Fitting a nanobody to a charged site on a bacterial cupin

A protein surface rich in lysine, arginine and aspartate is awkward to bind, because its charged groups are already well served by water. A binder must replace the hydrogen bonds it displaces while finding enough nonpolar surface to cover. The site considered here, on a bacterial cupin type-2 domain-containing protein, poses this problem across strands, loops and a short helix. Every structure and outcome below is computed by a predictive model, and none is measured in an experiment.

The target sequence is: MPNILRATDRPTDAPRTIKFEGGHYGADVSFFAVVSDPGKRVGLHVHPYTEIWMVQEGMVRFRAGEEIVEAEPGDIMIVEPETAHGFENIGDGVLKMMCIHDAPGITQTFLDPDDA

The starting nanobody is: QVQLQESGGGLVQAGGSLRLSCAASERISSFYTFGWFRQGPGKEREFAAAIRWDDDKTYYADSVKGRFTISRDNDKNTVYLQMNSLKPDDTAVYYCAADRDYAGGSVRAPDMYDYWGQGTQVTVSS

Folding the sequences together gives this model.
């Protein structure tokens, strides 16, 4: 029988963004399933591993190193280890995206300590 | 329709203490961040304190560090601001604010909070 984390078993008052750390289940990857309203942003941070972003709904402004990129549904962005990155929902509706971390646990180090 | 309601404000002598409460119309566990902001007479609204759900990490403005403590009680569905060693400069309307989105950083920015209370007055007499 596979391990099944049912959506109906999540508390109805839980936050919309899902944080999943695969190490708890013997997996080597983790993720955020992000849900973010217009204008919300995440400040610059780094990871000691690769992160992969896939936009599912909405429009995002992505910062990585010196680059600023706007991305749409279906776009996949790959962030190398120790590359400073962050994002902002620049659409007029909800942003949904998968943020996959190539590690069994999530580690984030924010460049501005007041952001962490 | 999320509603936040502050209480616990009032008049207190310098050096005294007050505890502010923020009650929410939904479970406080549905929010990633709660913050307290304040606006003194003739001043801009400024950040005082914040608490994150994920790790209960707390954040404070330099002007209140060591004197104010933010906390939450999931059983009472309430966020608190314990204010000790109050000074006349702490006189302000204090606002509770909340946000649902995962937001690494920016707890100090008012525009990152979608839900706001009506405010409670704190007056510190010398």
């Amino acid at each position: 029988m596979p391990n099944i984390l049912r959506a109906t078993d999540r508390p109805t008052d839980a936050p919309r963004t899902i944080k999943f750390e695969g190490g708890h289940y013997g997996a080597d990857v983790s993720f955020f399933a992000v849900v973010s309203d217009p204008g919300k942003r995440v400040g610059l941070h780094v990871h000691p591993y690769t992160e992969i972003w896939m936009v599912q709904e909405g429009m995002v402004r992505f910062r990585a190193g010196e680059e600023i990129v706007e991305a749409e549904p279906g776009d996949i962005m790959i962030v190398e280890p120790e590359t400073a990155h962050g994002f902002e929902n620049i659409g007029d509706g909800v942003l949904k995206m998968m943020c996959i971390h190539d590690a069994p646990g999530i580690t984030q180090t924010f460049l501005d300590p007041d952001d962490a | 329709q999320v509603q936040l309601q502050e209480s616990g404000g009032g008049l207190v002598q310098a050096g005294g203490s007050l505890r502010l409460s923020c009650a929410a119309s939904e479970r406080i566990s549905s929010f990633y961040t709660f913050g307290w902001f304040r606006q003194g007479p003739g001043k801009e609204r400024e950040f005082a304190a914040a608490i994150r759900w994920d790790d209960d990490k707390t954040y404070y403005a330099d002007s209140v560090k060591g004197r104010f403590t933010i906390s939450r009680d999931n059983d009472k569905n309430t966020v608190y601001l314990q204010m000790n060693s109050l000074k006349p400069d702490d006189t302000a309307v204090y606002y509770c604010a909340a946000d649902r989105d995962y937001a690494g950083g920016s707890v100090r920015a008012p525009d990152m909070y979608d839900y706001w209370g009506q405010g409670t007055q704190v007056t510190v007499s010398s």

Residues are numbered sequentially along each chain, without an antibody numbering scheme. The binder's CDR1 loop meets target Asp13, Pro15 and Thr17, CDR2 reaches target Ala116, and the long CDR3 forms salt bridges with target Arg16, Lys40, Arg41 and Asp114. Each variant is made from the best design so far, called the current lead, and compared with it.

The first variant has threonine in place of binder Ser30 and leucine in place of Asp111, and the predicted effect is negative. Ser30, in CDR1, lies against target Asp13 with a hydrogen bond between their backbones, while Asp111, in CDR3, pairs with target Arg41. The variant cannot be placed reliably on the target, so its contacts are unknown. Leucine cannot form that salt bridge, a plausible cost, but either replacement could be responsible. The starting design remains the current lead.

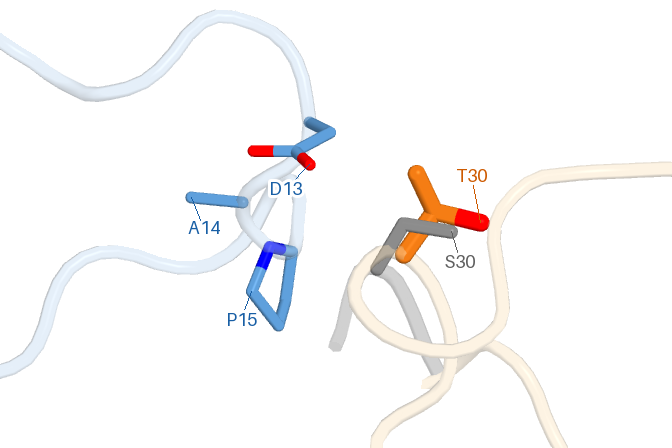
Threonine in place of Ser30 near target Asp13, Ala14 and Pro15, with the old side chain gray, the new one orange and target residues blue. These views use one predicted model apiece and draw its polar contacts as dashes; a bond that most other predictions lack is treated as absent in the text.

Alanine in place of Ser106, together with glutamine in place of Met112, is predicted to be helpful. Both lie in the binder's CDR3. Ser106 only grazes the target, whereas alanine rests on target Arg41 and makes a backbone hydrogen bond with target Asp115. Glutamine keeps methionine's contact with target Lys40 and Arg41 and adds hydrogen bonds to the backbone of Gly39 and Arg41. An amide on a similarly long side chain seems well suited to exposed backbone, though the credit is shared. Both replacements enter the current lead.

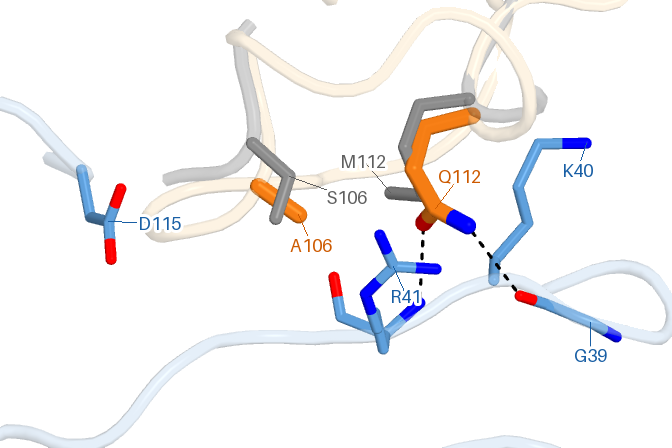
Glutamine in place of Met112 and alanine in place of Ser106, with target Gly39, Lys40, Arg41 and Asp115.

With serine in place of binder Tyr32 and leucine in place of Val107, the predicted effect is neutral. In CDR1, the tyrosine ring covers target Pro15 and Thr17, but serine hardly reaches Pro15. In CDR3, leucine turns valine's marginal contact into a closer fit against target Ala116, with a backbone hydrogen bond. The loss and gain may cancel, or both may matter little. Neither replacement is kept.

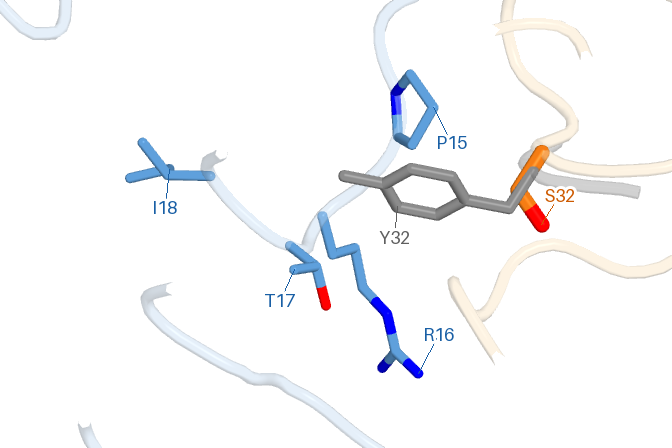
Serine in place of Tyr32, with target Pro15, Arg16, Thr17 and Ile18.

Combining leucine in place of binder Tyr32, arginine in place of Tyr59 and threonine in place of Gly104 is predicted to be harmful. Leucine keeps the contact with target Pro15 but misses Thr17. Arginine, in CDR2, still touches target Ala116 and bonds to its backbone, and threonine reaches target Phe110, which glycine only brushes. Meanwhile binder Asp99 and Ala106 lose their close fit with target Lys40 and Arg41. A branched residue at 104 may distort CDR3, but the replacements cannot be judged separately, and all are dropped.

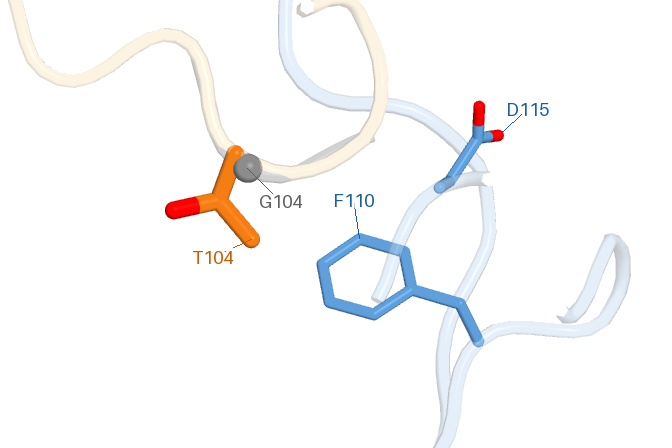
Threonine in place of Gly104, with target Phe110 and Asp115.

For glycine in place of binder Gln112 and asparagine in place of binder Asp114, the predicted effect is strongly negative. Glycine makes a backbone hydrogen bond with target Lys40 but gives up glutamine's bonds and its contact along Lys40 and Arg41. Asparagine relieves a like-charge approach to target Asp37, yet forfeits the salt bridge to Lys40. Contacts appearing elsewhere do not compensate, which suggests that the interactions around this lysine are important. The current lead stands.

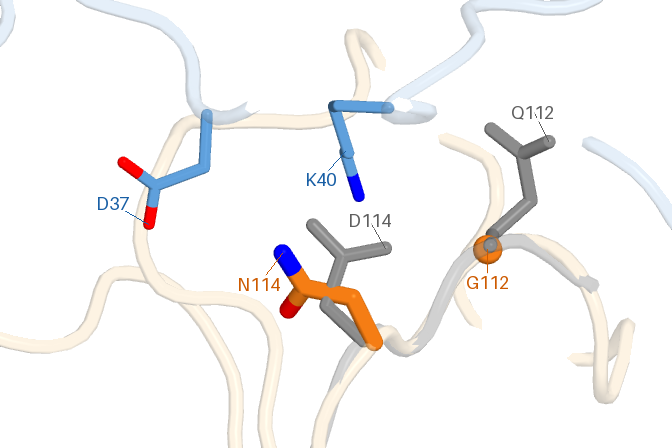
Glycine in place of Gln112 and asparagine in place of Asp114 near target Asp37 and Lys40, with the old binder laid onto the new pose.

Glutamine in place of Arg100 and valine in place of Gly105, both in the binder's CDR3, are together predicted to be very harmful. Arg100 only skims target Arg16, and Gly105 lies lightly among target Val42, Gly43, Phe110, Asp115 and Ala116. No dependable arrangement of the complex emerges for the variant. Valine may be too bulky for that space, or may disfavor a bend that glycine allows, although a role for Arg100 cannot be excluded. Both are discarded.

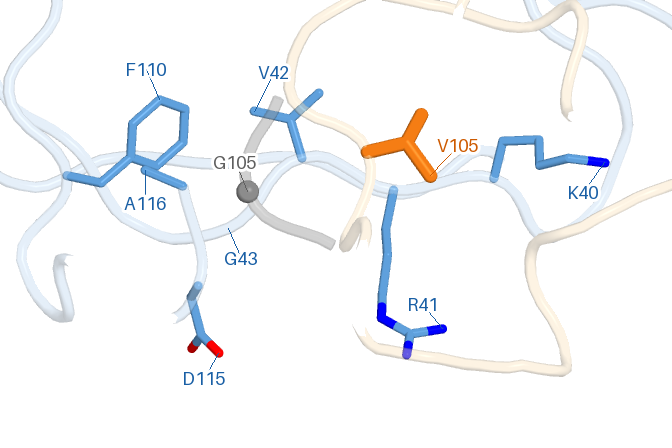
Valine in place of Gly105, laid onto the earlier design's pose, with target Lys40 to Gly43, Phe110, Asp115 and Ala116.

Leucine in place of binder Gln112, on its own, has a negative predicted effect. It still lies along target Lys40 and Arg41 and makes a backbone hydrogen bond with Lys40, but the bonds to Gly39 and Arg41 disappear, and binder Asp99 sits less closely against Lys40. Methionine and glycine also lack an amide, so the results at this position fit the idea that glutamine's polar tip is valuable. Glutamine stays.

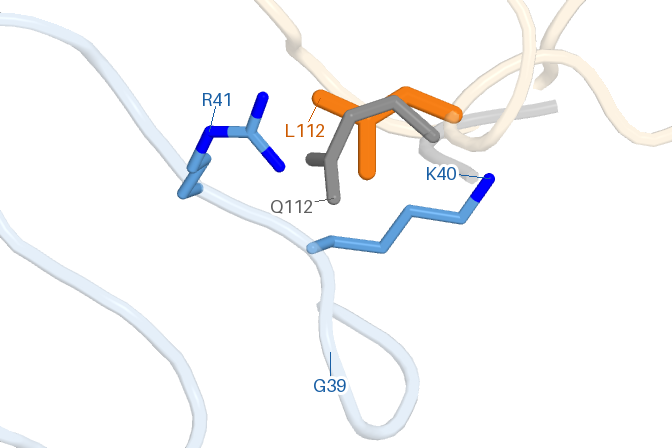
Leucine in place of Gln112, with target Gly39, Lys40 and Arg41.

Leucine in place of Arg52, in the binder's CDR2, is predicted to be helpful. Neither side chain has a lasting contact with the target, so the effect appears indirect. Nearby, binder Asp54 now rests against target Lys19 and Asp55 forms a salt bridge with it, while Gly104 gains a backbone hydrogen bond with target Gly43. Leucine may support a loop shape that presents the aspartates to the lysine. It joins the current lead.

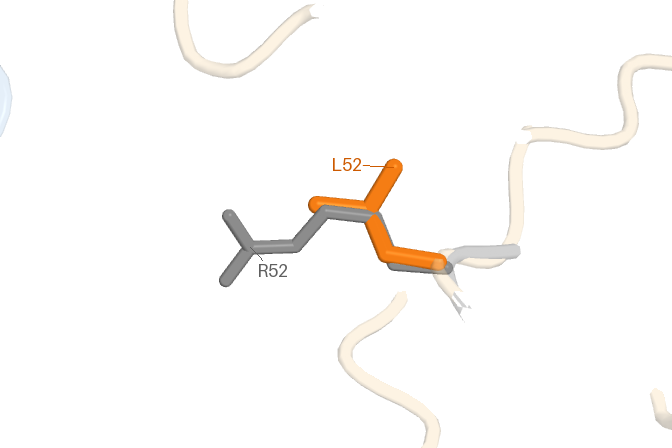
Leucine in place of Arg52, with no target residue close enough to be drawn.

The predicted effect is positive for leucine in place of binder Ala103 with serine in place of Ala106. Ala103 scarcely reaches target Arg41, whereas leucine lies against target Lys40, whose hydrocarbon stem offers nonpolar surface. Serine, the original residue at 106, keeps alanine's contact with Arg41 and now bonds to its backbone. Binder Gln112 also gains a backbone hydrogen bond with Lys40. The pair is carried forward.

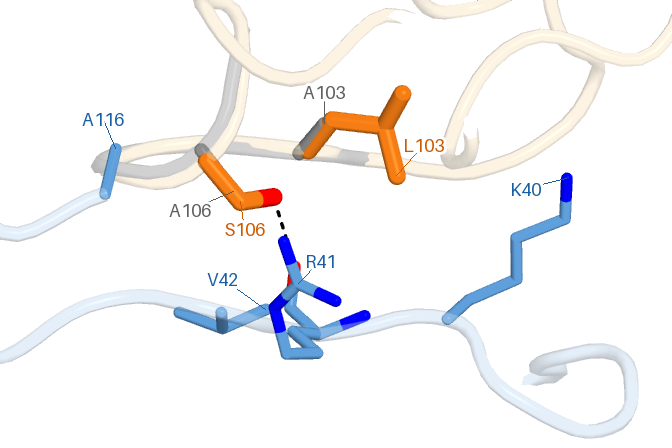
Serine in place of Ala106 and leucine in place of Ala103, with target Lys40, Arg41, Val42 and Ala116.

Methionine in place of binder Phe34, with glycine in place of Leu52, is predicted to be harmful. Neither position engages the target steadily, before or after, yet binder Arg27 loses its salt bridge to target Asp13 and Ser29 loses its bond to that residue's backbone. Direct contacts do not explain this, though the larger or stiffer side chains may brace CDR1 and CDR2. The current lead is unchanged.

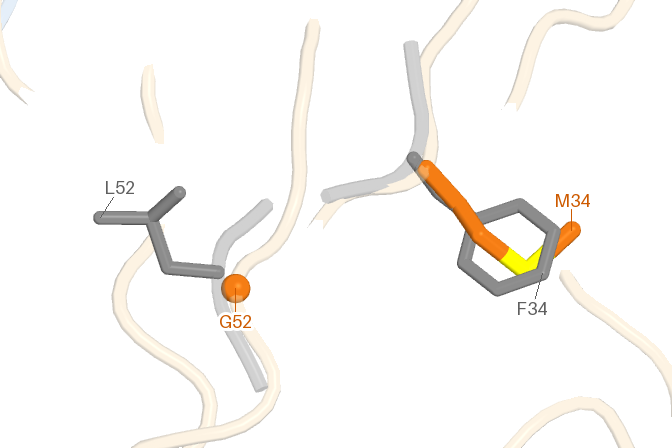
Methionine in place of Phe34 and glycine in place of Leu52, with no target residue near enough to be drawn.

Glutamine in place of Ala109, in the binder's CDR3, is predicted to be harmless but brings no clear gain. Alanine hardly meets target Arg41, and glutamine hydrogen-bonds to it. A new bond need not improve a design, perhaps because both partners must give up water to form it. This variant is set aside.

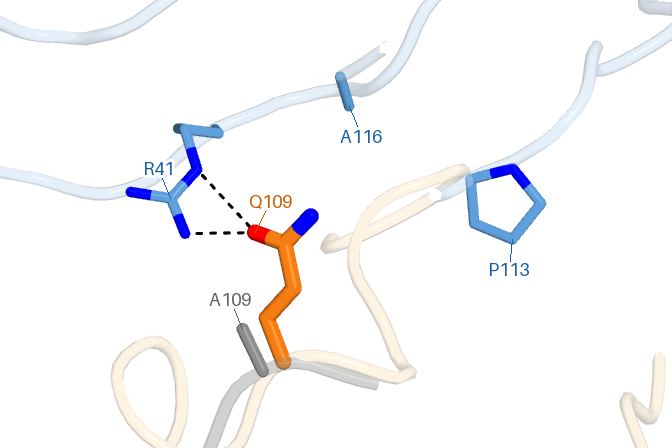
Glutamine in place of Ala109, with target Arg41, Pro113 and Ala116.

Phenylalanine in place of binder Tyr59, histidine in place of Arg108 and glutamine in place of Ala109 together have a positive predicted effect. Tyrosine by now only brushes target Phe110, while phenylalanine settles against Phe110 and Asp115, and binder Lys57 also reaches Phe110. Histidine trades arginine's contact with target Pro113 for a hydrogen bond to target Asp112 and contact with target Asp114. Glutamine again bonds to Arg41. Since it changes little alone, the gain probably involves one or both of the other replacements. All three enter the current lead.

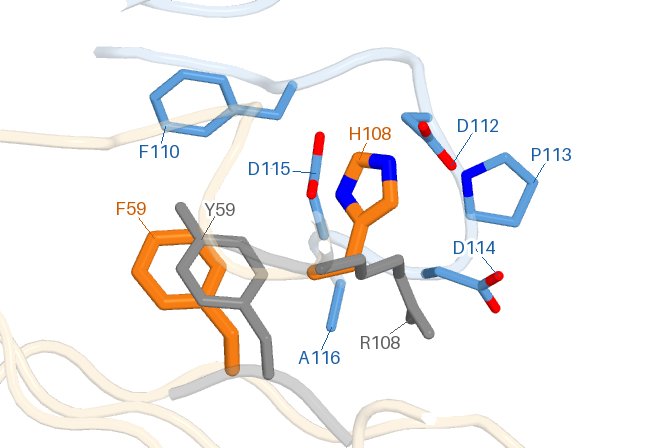
Histidine in place of Arg108 and phenylalanine in place of Tyr59, with target Phe110 and Asp112 to Ala116.

Valine in place of binder Lys57 is predicted to make no real difference. The lysine reaches from CDR2 to target Phe110, and the shorter valine has no persistent contact. That interaction therefore seems dispensable, but the current lead keeps its lysine.

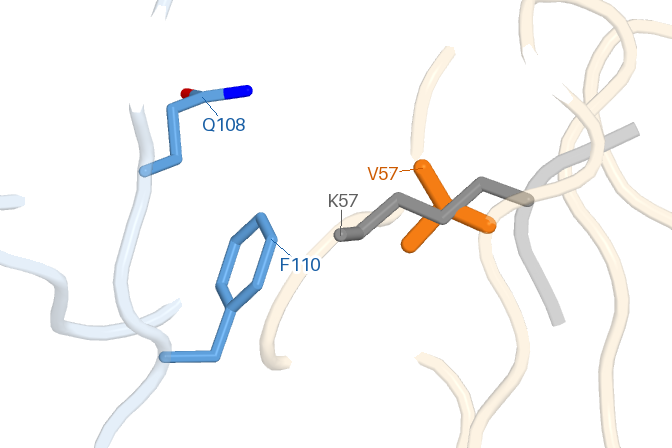
Valine in place of Lys57, with target Gln108 and Phe110.

With histidine in place of binder Arg27, serine in place of Tyr102 and tyrosine in place of Ser106, the predicted effect is strongly negative. Histidine still touches target Asp13 but loses the salt bridge. Serine at 102 abandons the ring's contacts with target Phe32 and Val42 and its hydrogen bond to Gln108. Tyrosine at 106 spreads over target Arg41, Val42 and Gly43 without serine's hydrogen bond. Binder Lys57 and Phe59 also slip from target Phe110, and Leu103 from Lys40. Each replacement removes an interaction, so none can be singled out, and none is kept.

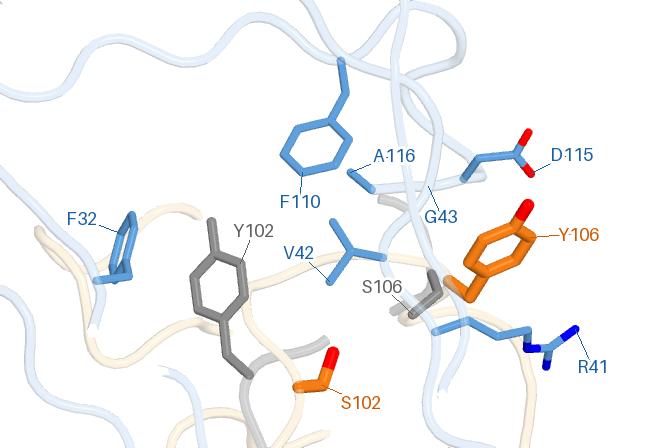
Tyrosine in place of Ser106 and serine in place of Tyr102, with target Phe32, Arg41 to Gly43, Phe110, Asp115 and Ala116.

Isoleucine in place of binder Ser106 is predicted to be harmful. It touches target Arg41 but does not bond to its backbone. Binder Leu103 also loses contact with target Lys40, and Gln109 loses its bond to Arg41. Serine and alanine both appear in improved designs here, while isoleucine and tyrosine appear in poorer ones, suggesting that bulk displaces the surrounding loop. Serine stays.

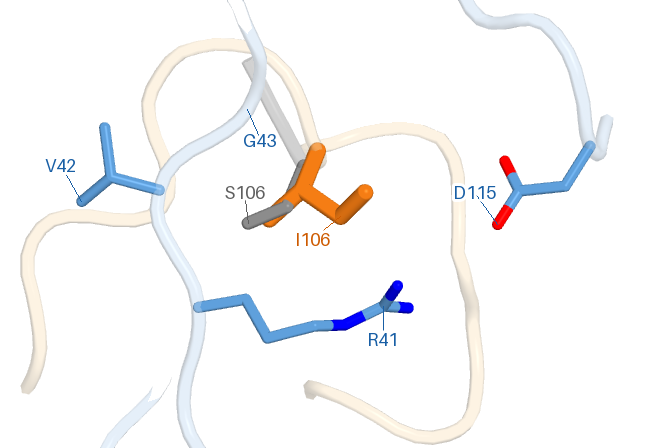
Isoleucine in place of Ser106, with target Arg41, Val42, Gly43 and Asp115.

The best design overall is thus the current lead, carrying Leu52, Phe59, Leu103, His108, Gln109 and Gln112, with position 106 back at serine. It is predicted to be far better than the starting nanobody, and its interface is modelled with confidence.

Its sequence is: QVQLQESGGGLVQAGGSLRLSCAASERISSFYTFGWFRQGPGKEREFAAAILWDDDKTFYADSVKGRFTISRDNDKNTVYLQMNSLKPDDTAVYYCAADRDYLGGSVHQPDQYDYWGQGTQVTVSS

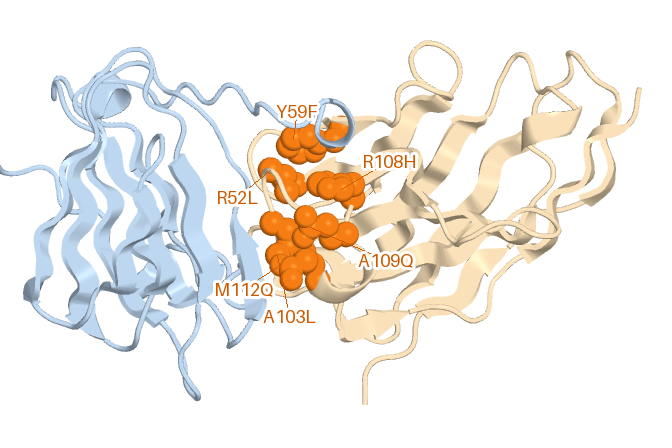
The whole final complex, with the target pale blue, the binder pale orange and the side chains that differ from the start as orange spheres.

The predictions favor a binder whose CDR3 closely follows target Gly39 to Gly43. Binder Asp99, Asp111 and Asp114 supply negative charge for target Lys40 and Arg41, and Asp101 does so for Arg16. Position 112 favors glutamine, which reaches the target backbone, and position 106 favors a small residue. The preferred design also has leucine at 103 against the lysine stem, tyrosine at 102 against target Phe32 and Val42, and glycines at 104 and 105, although these are never tested singly.

Around that center, the predictions favor leucine at binder position 52, with Asp54 and Asp55 facing target Lys19. They also support keeping Arg27 paired with target Asp13, and combining Phe59 against target Phe110 with His108 beside target Asp112. Binder positions 57 and 109 appear more forgiving. The changes to avoid are those that crowd the middle of CDR3, strip charged or hydrogen-bonding partners from target Lys40 and Arg41, or weaken the side chains that seem to support the loops.